Reshaping an antibody against a YbjN domain protein

The starting design was an antibody Fv, a pair of heavy and light variable domains, set against a largely helical face of a YbjN domain-containing protein from an unclassified Schaalia.

Target sequence: MTETTLHSAPEGKEDPYPVSMSRVKAALAKLEPQPDLSGVADEGGTVQVGERTYSISFFGRRDYLSVRSNWDPDPQSSARSLFRAVNSWNRFRHFPTAYVDRKKDDSFTVVADMVIHCRHGLSDLQLDEEVAHALPCCAQAIDYVQWAYEQMQSDQ

Starting design: VH: EVKLEESGGGLVQPGGSMKLSCVASGFLYDIIVMNWVRQSPEKGLDWVAEIGSPMFDNVTHYAESVKGRFTISRDDSKNSVYLQMNNLRPEDTGIYYCTPQEFFKLYWGQGTLVTVSA VL: DVVMTQTPLSLPVSLGDQASISCRSSQSVVSSDGISLLHWFLQKPGQSPKLLIYKASKRDSGVPERFSGSGSGTDFTLKISRVEAEDLGVYFCSQSRHRPITFGGGTKLEIK

Co-folded model of the target and the binder:
């Protein structure tokens, strides 16, 4: 063989590289309306976009980036209807995952959790797209659960 | 992207029948409610009918003024909702909007004009 | 049925003014979990209504920040901080707490 064809790696920002919280903050800063990132430290934290608060953190030895939104229903809310509403989301949707959890005071919280697999890194474009997609998806799931809960109350 | 196209409107005499169609895309068909809302100068915006998602057993509801005369249906395989209108009256005149309901958000098509007059 | 009353019926403004539109419901439109099921739509001339604000205060995607909604219970307000020509048209409020969905009679925003 007298010659070898070589494939160069993509240039710069299009190559996957490790995801850090500073890169996540840079991706979030591109959103509209402009988020309040003052609650995001090196290990993660809270993001405010309009009236919505999201939680952002890594897990699984930083293999996964989690974007979460939550809703704390009224303490008098029907557990049965909350579980039914959340389960109906998960039956019809692939993401985000929604669940009902109990807080230390026995009140409920509804969580929508979008998980981004990032063990092998992401390019800047990939991270921007994943972040821009995750927040609205979590908001949609929370809005659905609130609505579905109310529908289940009305039908009784 | 959300896209709505109504059709089937026109002029019809009192007592006549008409079927409206709406093709809707960009929605979560398994969990959304489909509605028809009409608009007239005399009565403004006036909800007509709804058909629930499969999640809620496709339950239908009708405004009292159209009960027994109108039938809403959906065909999710065609992304479509229909309104069969029978025994039409002059007060049914208006612009009929297909209005998918994504949870708390009501979206509107372009509307199709129905005119019921002699 | 829940009656939705809008005031004023007509609101003449100059471009750049602040505008304020009121919507009152005959019954509370707050859900069992405290969610205000009150929504605002704009119908521009020759167009169908379009969602602006849902759940009293949340802007739909693409709605400019100059639009804000507030209120609770039975009394709600839509504000436009700086009216632009594209904001002209008829504004409707709507409630979805009680069956059937009902709408206000509209407020026409127009140039003086």
């Amino acid at each position: 063989m007298t010659e070898t064809t070589l494939h160069s790696a993509p240039e710069g920002k299009e190559d996957p590289y490790p995801v850090s919280m500073s890169r996540v903050k840079a991706a979030l800063a591109k959103l509209e309306p402009q988020p309040d990132l003052s609650g995001v430290a090196d290990e993660g934290g809270t993001v405010q976009v309009g009236e919505r608060t999201y939680s952002i953190s890594f897990f699984g030895r930083r293999d996964y980036l989690s974007v979460r939104s939550n809703w704390d229903p009224d303490p008098q809310s029907s557990a049965r209807s909350l579980f039914r509403a959340v389960n109906s989301w998960n039956r019809f949707r692939h993401f985000p995952t929604a669940y009902v959890d109990r807080k230390k005071d026995d009140s409920f919280t509804v969580v929508a959790d979008m998980v981004i697999h990032c063990r092998h890194g992401l390019s800047d474009l990939q991270l921007d797209e994943e972040v821009a997609h995750a927040l609205p998806c979590c908001a949609q799931a929370i809005d659905y659960v609130q609505w579905a809960y109310e529908q289940m109350q009305s039908d009784q | 992207e959300v896209k709505l196209e109504e059709s089937g409107g026109g002029l019809v005499q009192p007592g006549g029948s008409m079927k409206l169609s709406c093709v809707a895309s960009g929605f979560l068909y398994d969990i959304i409610v489909m509605n028809w809302v009409r608009q007239s100068p005399e009565k403004g915006l006036d909800w007509v009918a709804e058909i629930g998602s499969p999640m809620f057993d496709n339950v239908t509801h009708y405004a009292e003024s159209v009960k027994g005369r109108f039938t809403i249906s959906r065909d999710d395989s065609k992304n479509s909702v229909y309104l069969q209108m029978n025994n039409l009256r002059p007060e049914d005149t208006g612009i009929y909007y297909c209005t998918p309901q994504e949870f708390f958000k009501l979206y509107w098509g372009q509307g199709t004009l129905v005119t019921v007059s002699a | 049925d829940v009656v939705m009353t809008q005031t004023p019926l007509s609101l003449p403004v100059s471009l750049g003014d602040q505008a304020s539109i009121s919507c009152r419901s005959s019954q509370s439109v707050v859900s069992s979990d405290g969610i205000s099921l009150l929504h605002w739509f704009l119908q521009k001339p020759g167009q169908s209504p379009k969602l602006l604000i849902y759940k009293a205060s949340k802007r739909d995607s693409g709605v400019p920040e100059r639009f804000s909604g507030s209120g609770s219970g039975t009394d709600f307000t839509l504000k436009i901080s700086r009216v632009e020509a594209e904001d002209l048209g008829v504004y409707f409020c709507s409630q979805s707490r009680h069956r059937p969905i009902t709408f206000g009679g509209g407020t026409k925003l127009e140039i003086k």

Numbering runs sequentially along each chain. The heavy chain covered an aromatic patch formed by target Trp89, Phe92, Tyr144 and Trp147, while the light chain reached the acidic target residues Glu51, Asp143 and Glu150. All structures and binding outcomes here were computed, and none has experimental backing.

1. Heavy p.Leu28Phe, p.Ile31Leu, p.Met55Leu and p.Phe103Trp together appeared to improve predicted binding. Phe28 added target Gln140, Leu31 added target Arg93, and the larger ring of Trp103 reached target Trp89. Leu55 traded target Phe92 for Met152 and Arg84, making a backbone hydrogen bond to the latter. Broader packing probably helped, though no single mutation could be credited. This became the best design so far.

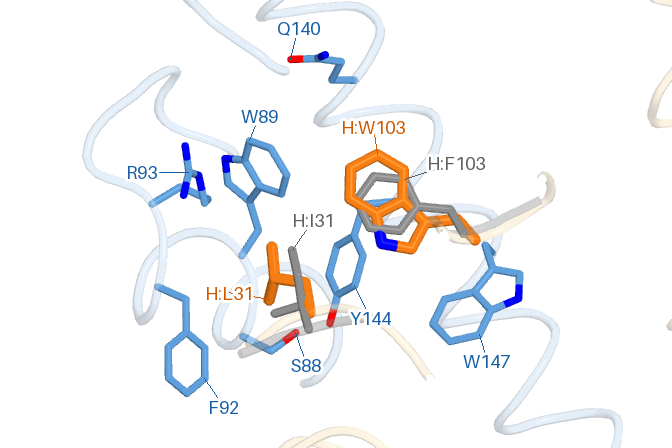
Heavy p.Phe103Trp and p.Ile31Leu near target Trp89, Phe92 and Tyr144, with old side chains gray, new ones orange and target residues blue. Here and below, any dashes link polar atoms that lie close in one sampled model; the text goes by what most predictions agree on, which may be fewer bonds.

2. The binder was altered by heavy p.Ser53Leu, and its predicted grip tightened. Serine had made no steady contact, whereas leucine lay against target Tyr144 and Trp147, plausibly filling a gap beside their rings with a nonpolar side chain. The mutation was carried forward.

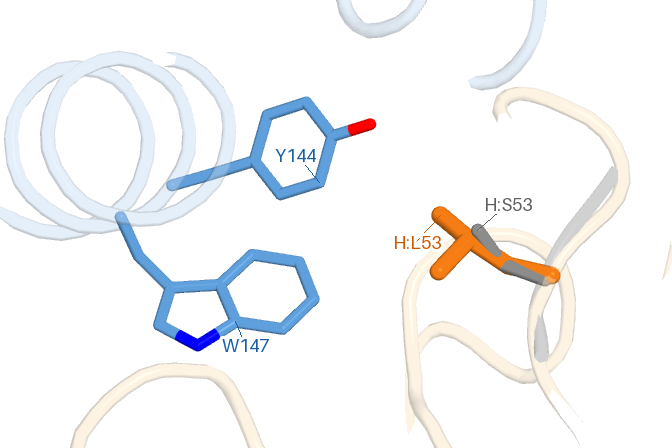
Heavy p.Ser53Leu beside target Tyr144 and Trp147.

3. With heavy p.Phe28Tyr and p.Leu31Gly plus light p.Arg97Trp and p.Arg99Asn, the binder was predicted to bind far less readily. It could not be placed reliably on the target. Glycine removed the side chain that had touched target Trp89, Phe92, Arg93 and Tyr144, one likely cost among the changes.

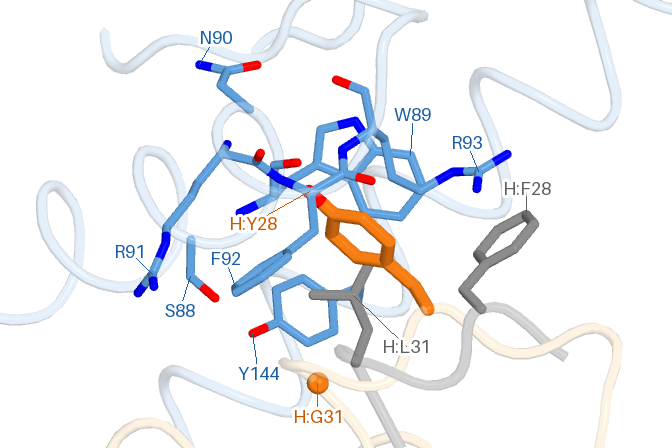
Heavy p.Leu31Gly and p.Phe28Tyr laid onto the earlier pose, near target Trp89, Phe92 and Arg93.

4. For heavy p.Phe28Tyr, p.Leu53His and p.Phe104Leu with light p.Ser32Ala, the computed verdict was a large loss. No dependable binding arrangement emerged. Heavy Leu53 and Phe104 had both rested on target Trp147, and a more polar histidine and a smaller leucine may have suited it poorly.

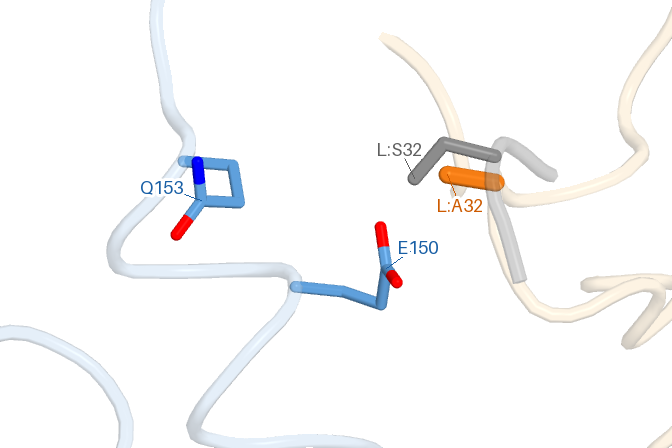
Light p.Ser32Ala near target Glu150 and Gln153.

5. When heavy p.Tyr29Phe and p.Pro54Glu were introduced with light p.Ser96Thr and p.Arg97Lys, predicted binding hardly changed. Heavy Glu54 kept proline's contact with target Phe92 and added a salt bridge to target Arg91, while light Lys97 lost arginine's hydrogen bond to target Ser154. These may have cancelled, as the other two positions made no steady contact. The variant was not kept.

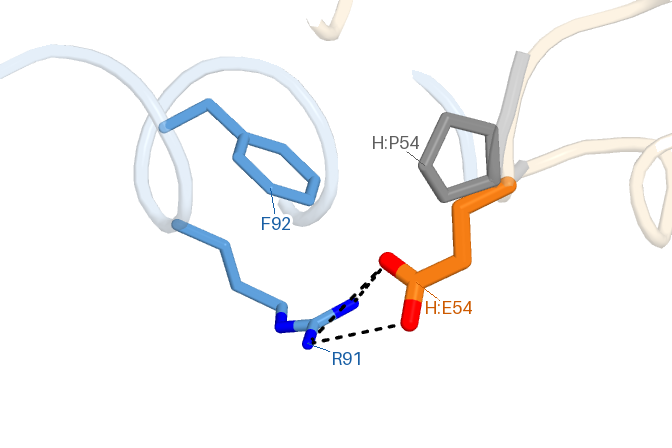
Heavy p.Pro54Glu beside target Arg91 and Phe92.

6. Modelling estimated that heavy p.Leu31Met, p.Phe56Ile and p.Phe104Ile with light p.Lys58Gln greatly diminished binding. The complex became too uncertain to read. Two rings that had touched target Trp147 were gone, as was the charge that paired with target Glu51.

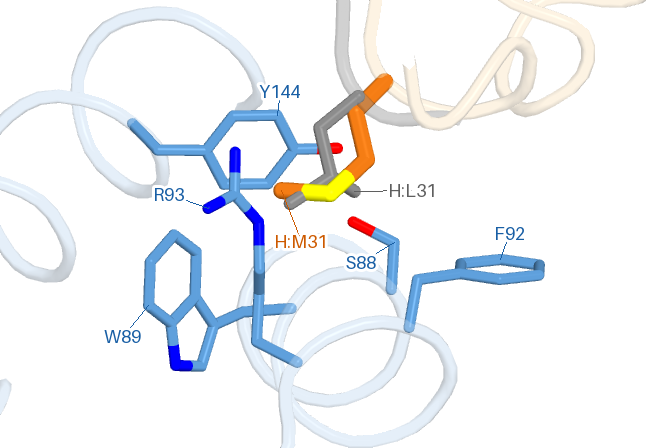
Heavy p.Leu31Met among target Trp89, Phe92, Arg93 and Tyr144.

7. Heavy p.Trp103Pro with light p.Ser32Lys, p.Asp33Asn and p.Asp60Glu appeared to impair predicted binding. Proline, small and lacking a backbone NH, lost target Trp89, Gln140 and the backbone hydrogen bond to Trp147. Light Asn33 replaced a like-charge encounter with target Glu150 by a hydrogen bond, but that seemingly could not compensate.

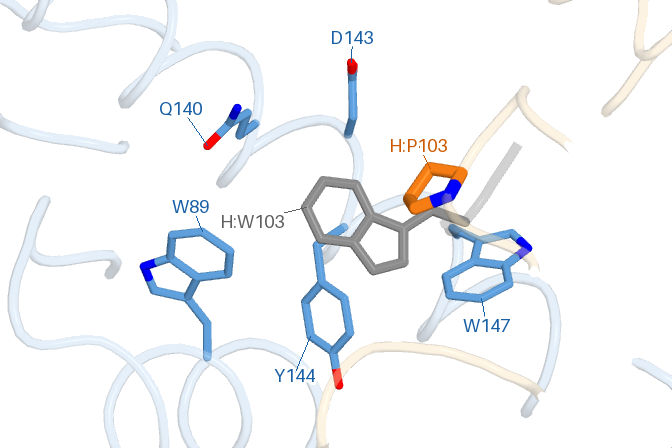
Heavy p.Trp103Pro near target Trp89, Gln140, Tyr144 and Trp147.

8. The binder received heavy p.Phe28Tyr, p.Pro54Ala and p.Phe56His with light p.Asp33Asn, and its modelled grip loosened sharply. No convincing placement was found. Histidine may have been too polar to replace heavy Phe56 against target Trp147 and Met152. Tyrosine at heavy 28 again accompanied a steep loss, but always alongside other mutations.

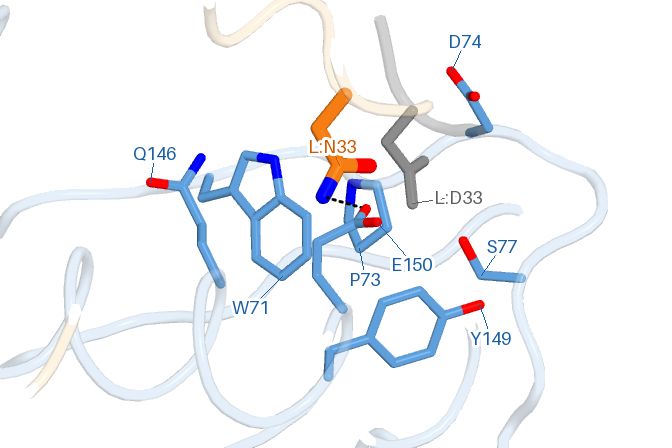
Light p.Asp33Asn near target Trp71, Asp74 and Glu150.

9. Carrying heavy p.Phe28Ile, p.Trp103Ile and p.Phe104Leu with light p.Ser57Arg, the binder was expected to bind much less readily. Its position was unresolved. Three aromatic side chains had become aliphatic, suggesting that hydrophobicity alone could not replace their broad faces against target Trp89, Tyr144 and Trp147.

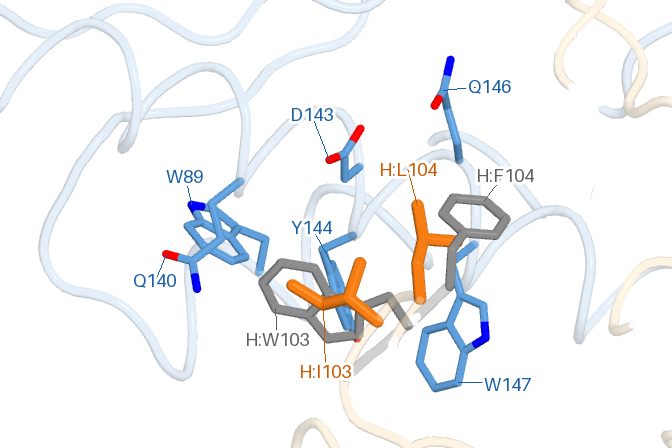
Heavy p.Trp103Ile and p.Phe104Leu near target Asp143, Tyr144 and Trp147.

10. The predicted verdict on heavy p.Leu31Gln, p.Trp103Ile and p.Phe104Val with light p.Arg97Thr was a large loss. Again there was no trustworthy complex. Shrinking heavy Trp103 and Phe104 while putting a polar amide against target Trp89 and Phe92 probably undermined the central packing.

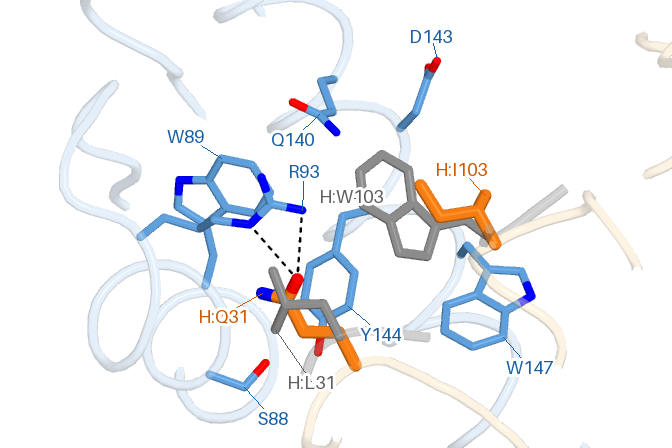
Heavy p.Trp103Ile and p.Leu31Gln near target Trp89, Tyr144 and Trp147.

11. Once heavy p.Val33Phe and p.Phe56Leu were introduced with light p.Ser31His and p.Asp33Thr, the forecast was severe impairment. The binder found no settled position. Bulkier residues might have crowded target Trp147, which heavy Val33 had touched, or disrupted light Ser31's hydrogen bond to target Glu150. Heavy 56 also lost its ring.

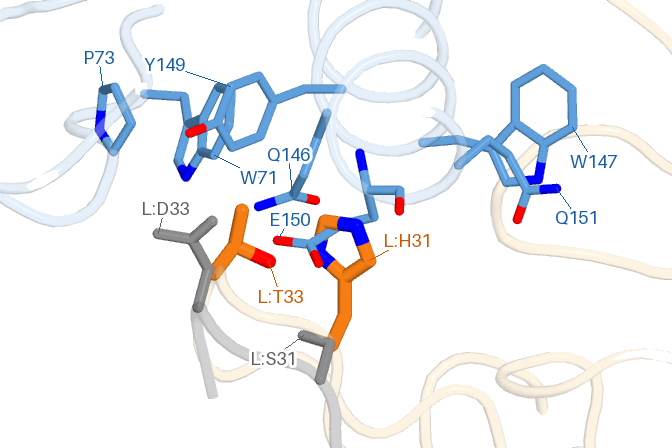
Light p.Asp33Thr and p.Ser31His laid onto the earlier pose, near target Tyr149 and Glu150.

12. Heavy p.Leu31Met alone was estimated to diminish binding. Methionine touched the same target residues as leucine, so its own contacts did not explain the drop. Nearby, heavy Phe28 lost target Trp89 and Gln140, and heavy Leu53 lost target Tyr144. Leucine's branched shape may have seated these loops better.

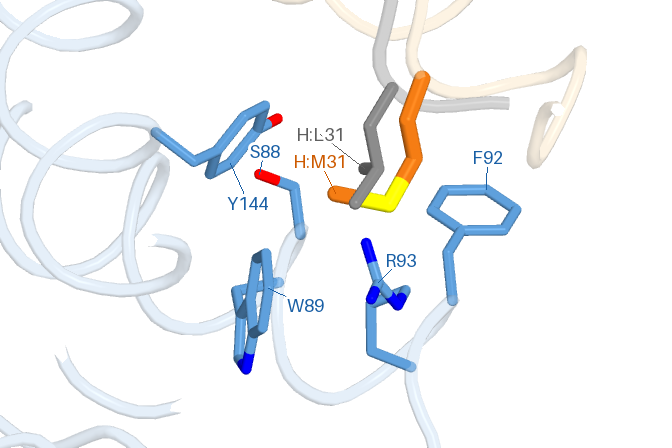
Heavy p.Leu31Met against target Trp89, Phe92, Arg93 and Tyr144.

13. Heavy p.Phe56Leu appeared to impair predicted binding severely. Leucine kept target Gln151 and Met152 but not Trp147, and heavy Phe28 and Leu53 shed the same contacts as in the previous variant. The ring may have helped position the whole heavy chain, which would fit the losses in variants carrying isoleucine or histidine here.

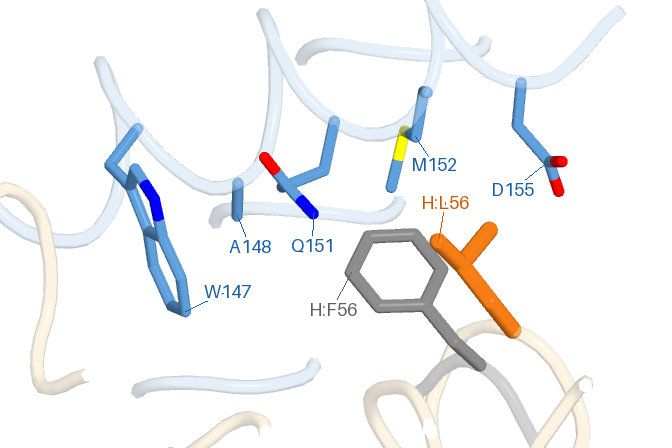
Heavy p.Phe56Leu near target Trp147, Gln151 and Met152.

14. The binder was altered by heavy p.Pro54Glu with light p.Ser32Lys, p.Asp33Ser and p.Arg97Lys, and its predicted grip stayed about the same. Heavy Glu54 exchanged target Phe92 for a salt bridge to Arg91, and light Ser33 hydrogen-bonded to target Glu150. Light-chain hydrogen bonds to target Asp74 and Ser154 disappeared, perhaps balancing those gains. The best design so far stood.

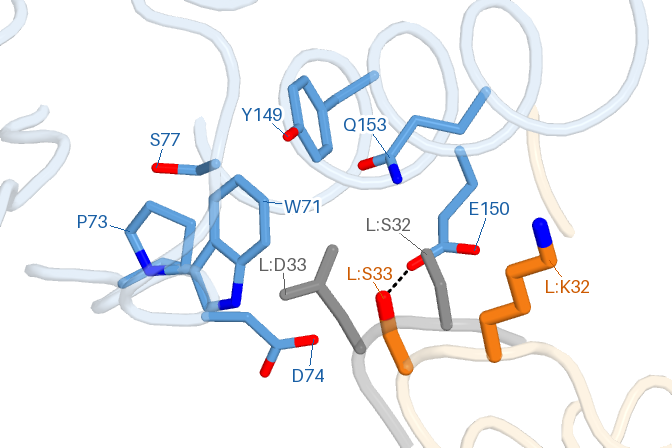
Light p.Asp33Ser and p.Ser32Lys near target Asp74, Glu150 and Gln153.

15. With light p.Ser32Ala alone, the binder was predicted to bind as before. Serine had only grazed target Asp74, Glu150 and Gln153, and alanine merely brushed Asp74, so the hydroxyl seemed dispensable. The mutation was left behind.

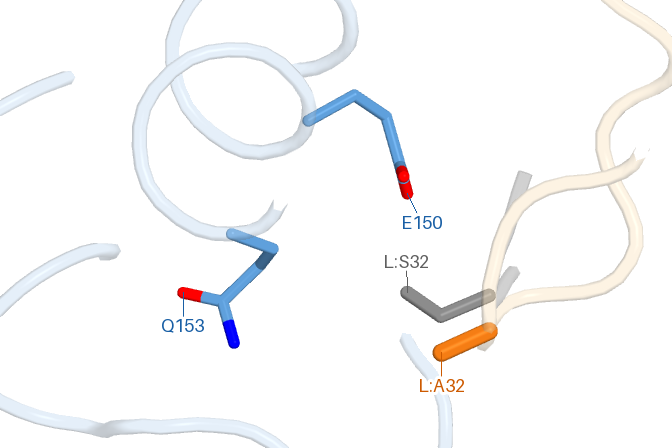
Light p.Ser32Ala beside target Glu150 and Gln153.

16. For heavy p.Phe28Asp and p.Pro54Tyr with light p.Ser31Asn and p.Ile35Pro, the computed verdict was a large loss. No credible complex formed. Aspartate put a charge where a ring had met target Trp89, and proline may have distorted the light-chain loop facing target Gln146 and Glu150.

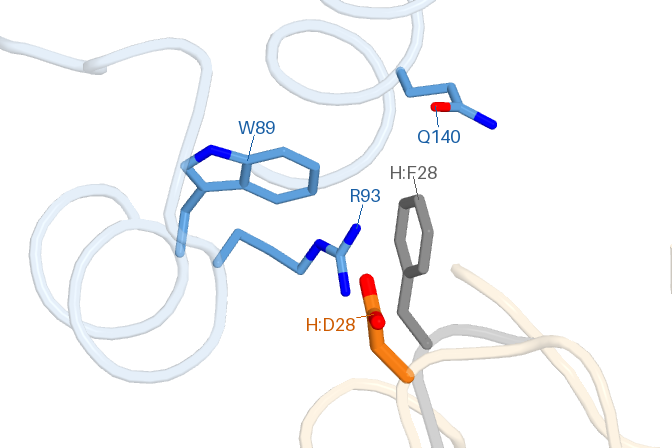
Heavy p.Phe28Asp laid onto the earlier pose, near target Trp89, Arg93 and Gln140.

17. When heavy p.Val33Ile and p.Glu102Gly were introduced with light p.Asp60Glu and p.Ser96Thr, the prediction was improvement. Heavy Ile33 kept target Trp147 and added Gln151. Heavy Gly102 only grazed target Trp147, but may have let its loop resettle: heavy Trp103 gained a hydrogen bond to the target Gln140 backbone, and heavy Phe104 reached target Glu150. Some packing was lost, including heavy Leu53 and Phe56 on target Trp147 and heavy Trp103 on target Trp89. Neither light mutation made steady contact. All four were kept, their individual contributions unknown.

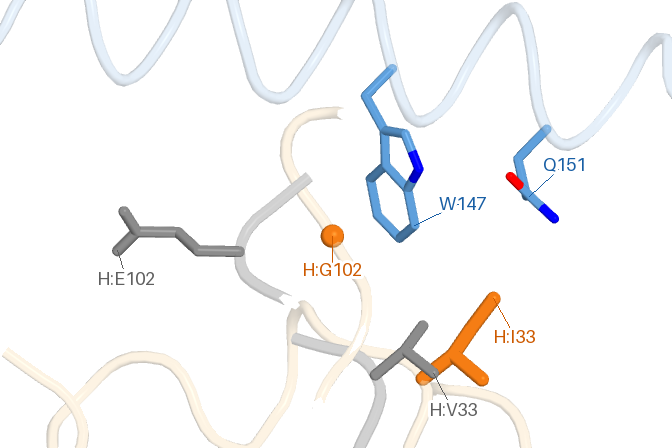
Heavy p.Val33Ile and p.Glu102Gly near target Trp147 and Gln151.

The best design overall combined the mutations of variants 1, 2 and 17. It had a confidently modelled interface and was predicted to bind far better than the start.

Final design: VH: EVKLEESGGGLVQPGGSMKLSCVASGFFYDLIIMNWVRQSPEKGLDWVAEIGLPLFDNVTHYAESVKGRFTISRDDSKNSVYLQMNNLRPEDTGIYYCTPQGWFKLYWGQGTLVTVSA VL: DVVMTQTPLSLPVSLGDQASISCRSSQSVVSSDGISLLHWFLQKPGQSPKLLIYKASKRESGVPERFSGSGSGTDFTLKISRVEAEDLGVYFCSQTRHRPITFGGGTKLEIK

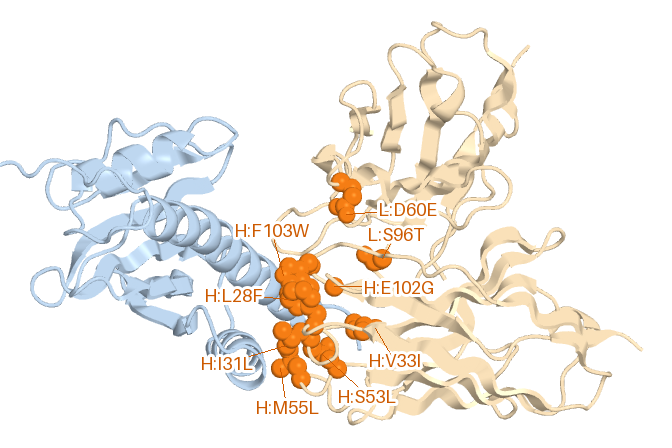
The whole final complex, with the target pale blue, the binder pale orange and side chains that differ from the start as orange spheres.

For this target, the predictions favored well-fitted nonpolar side chains across Trp89, Phe92, Tyr144, Trp147 and Met152. The clearest evidence, from single mutations, was for leucine at heavy 31 and 53 and phenylalanine at heavy 56. Combined mutations also supported phenylalanine at heavy 28 and 104, tryptophan at heavy 103, and leucine at heavy 55, with isoleucine at heavy 33 and glycine at heavy 102.

At the polar rim, the final design retained light Ser31 against target Glu150 and light Lys58 against target Glu51. Light 32 was tolerant, and variants adding a salt bridge to target Arg91 brought no net predicted gain. The predictions argued against shrinking the heavy chain's aromatic contact residues, putting polar groups into the central patch, or assuming that one hydrophobic side chain could stand in for another.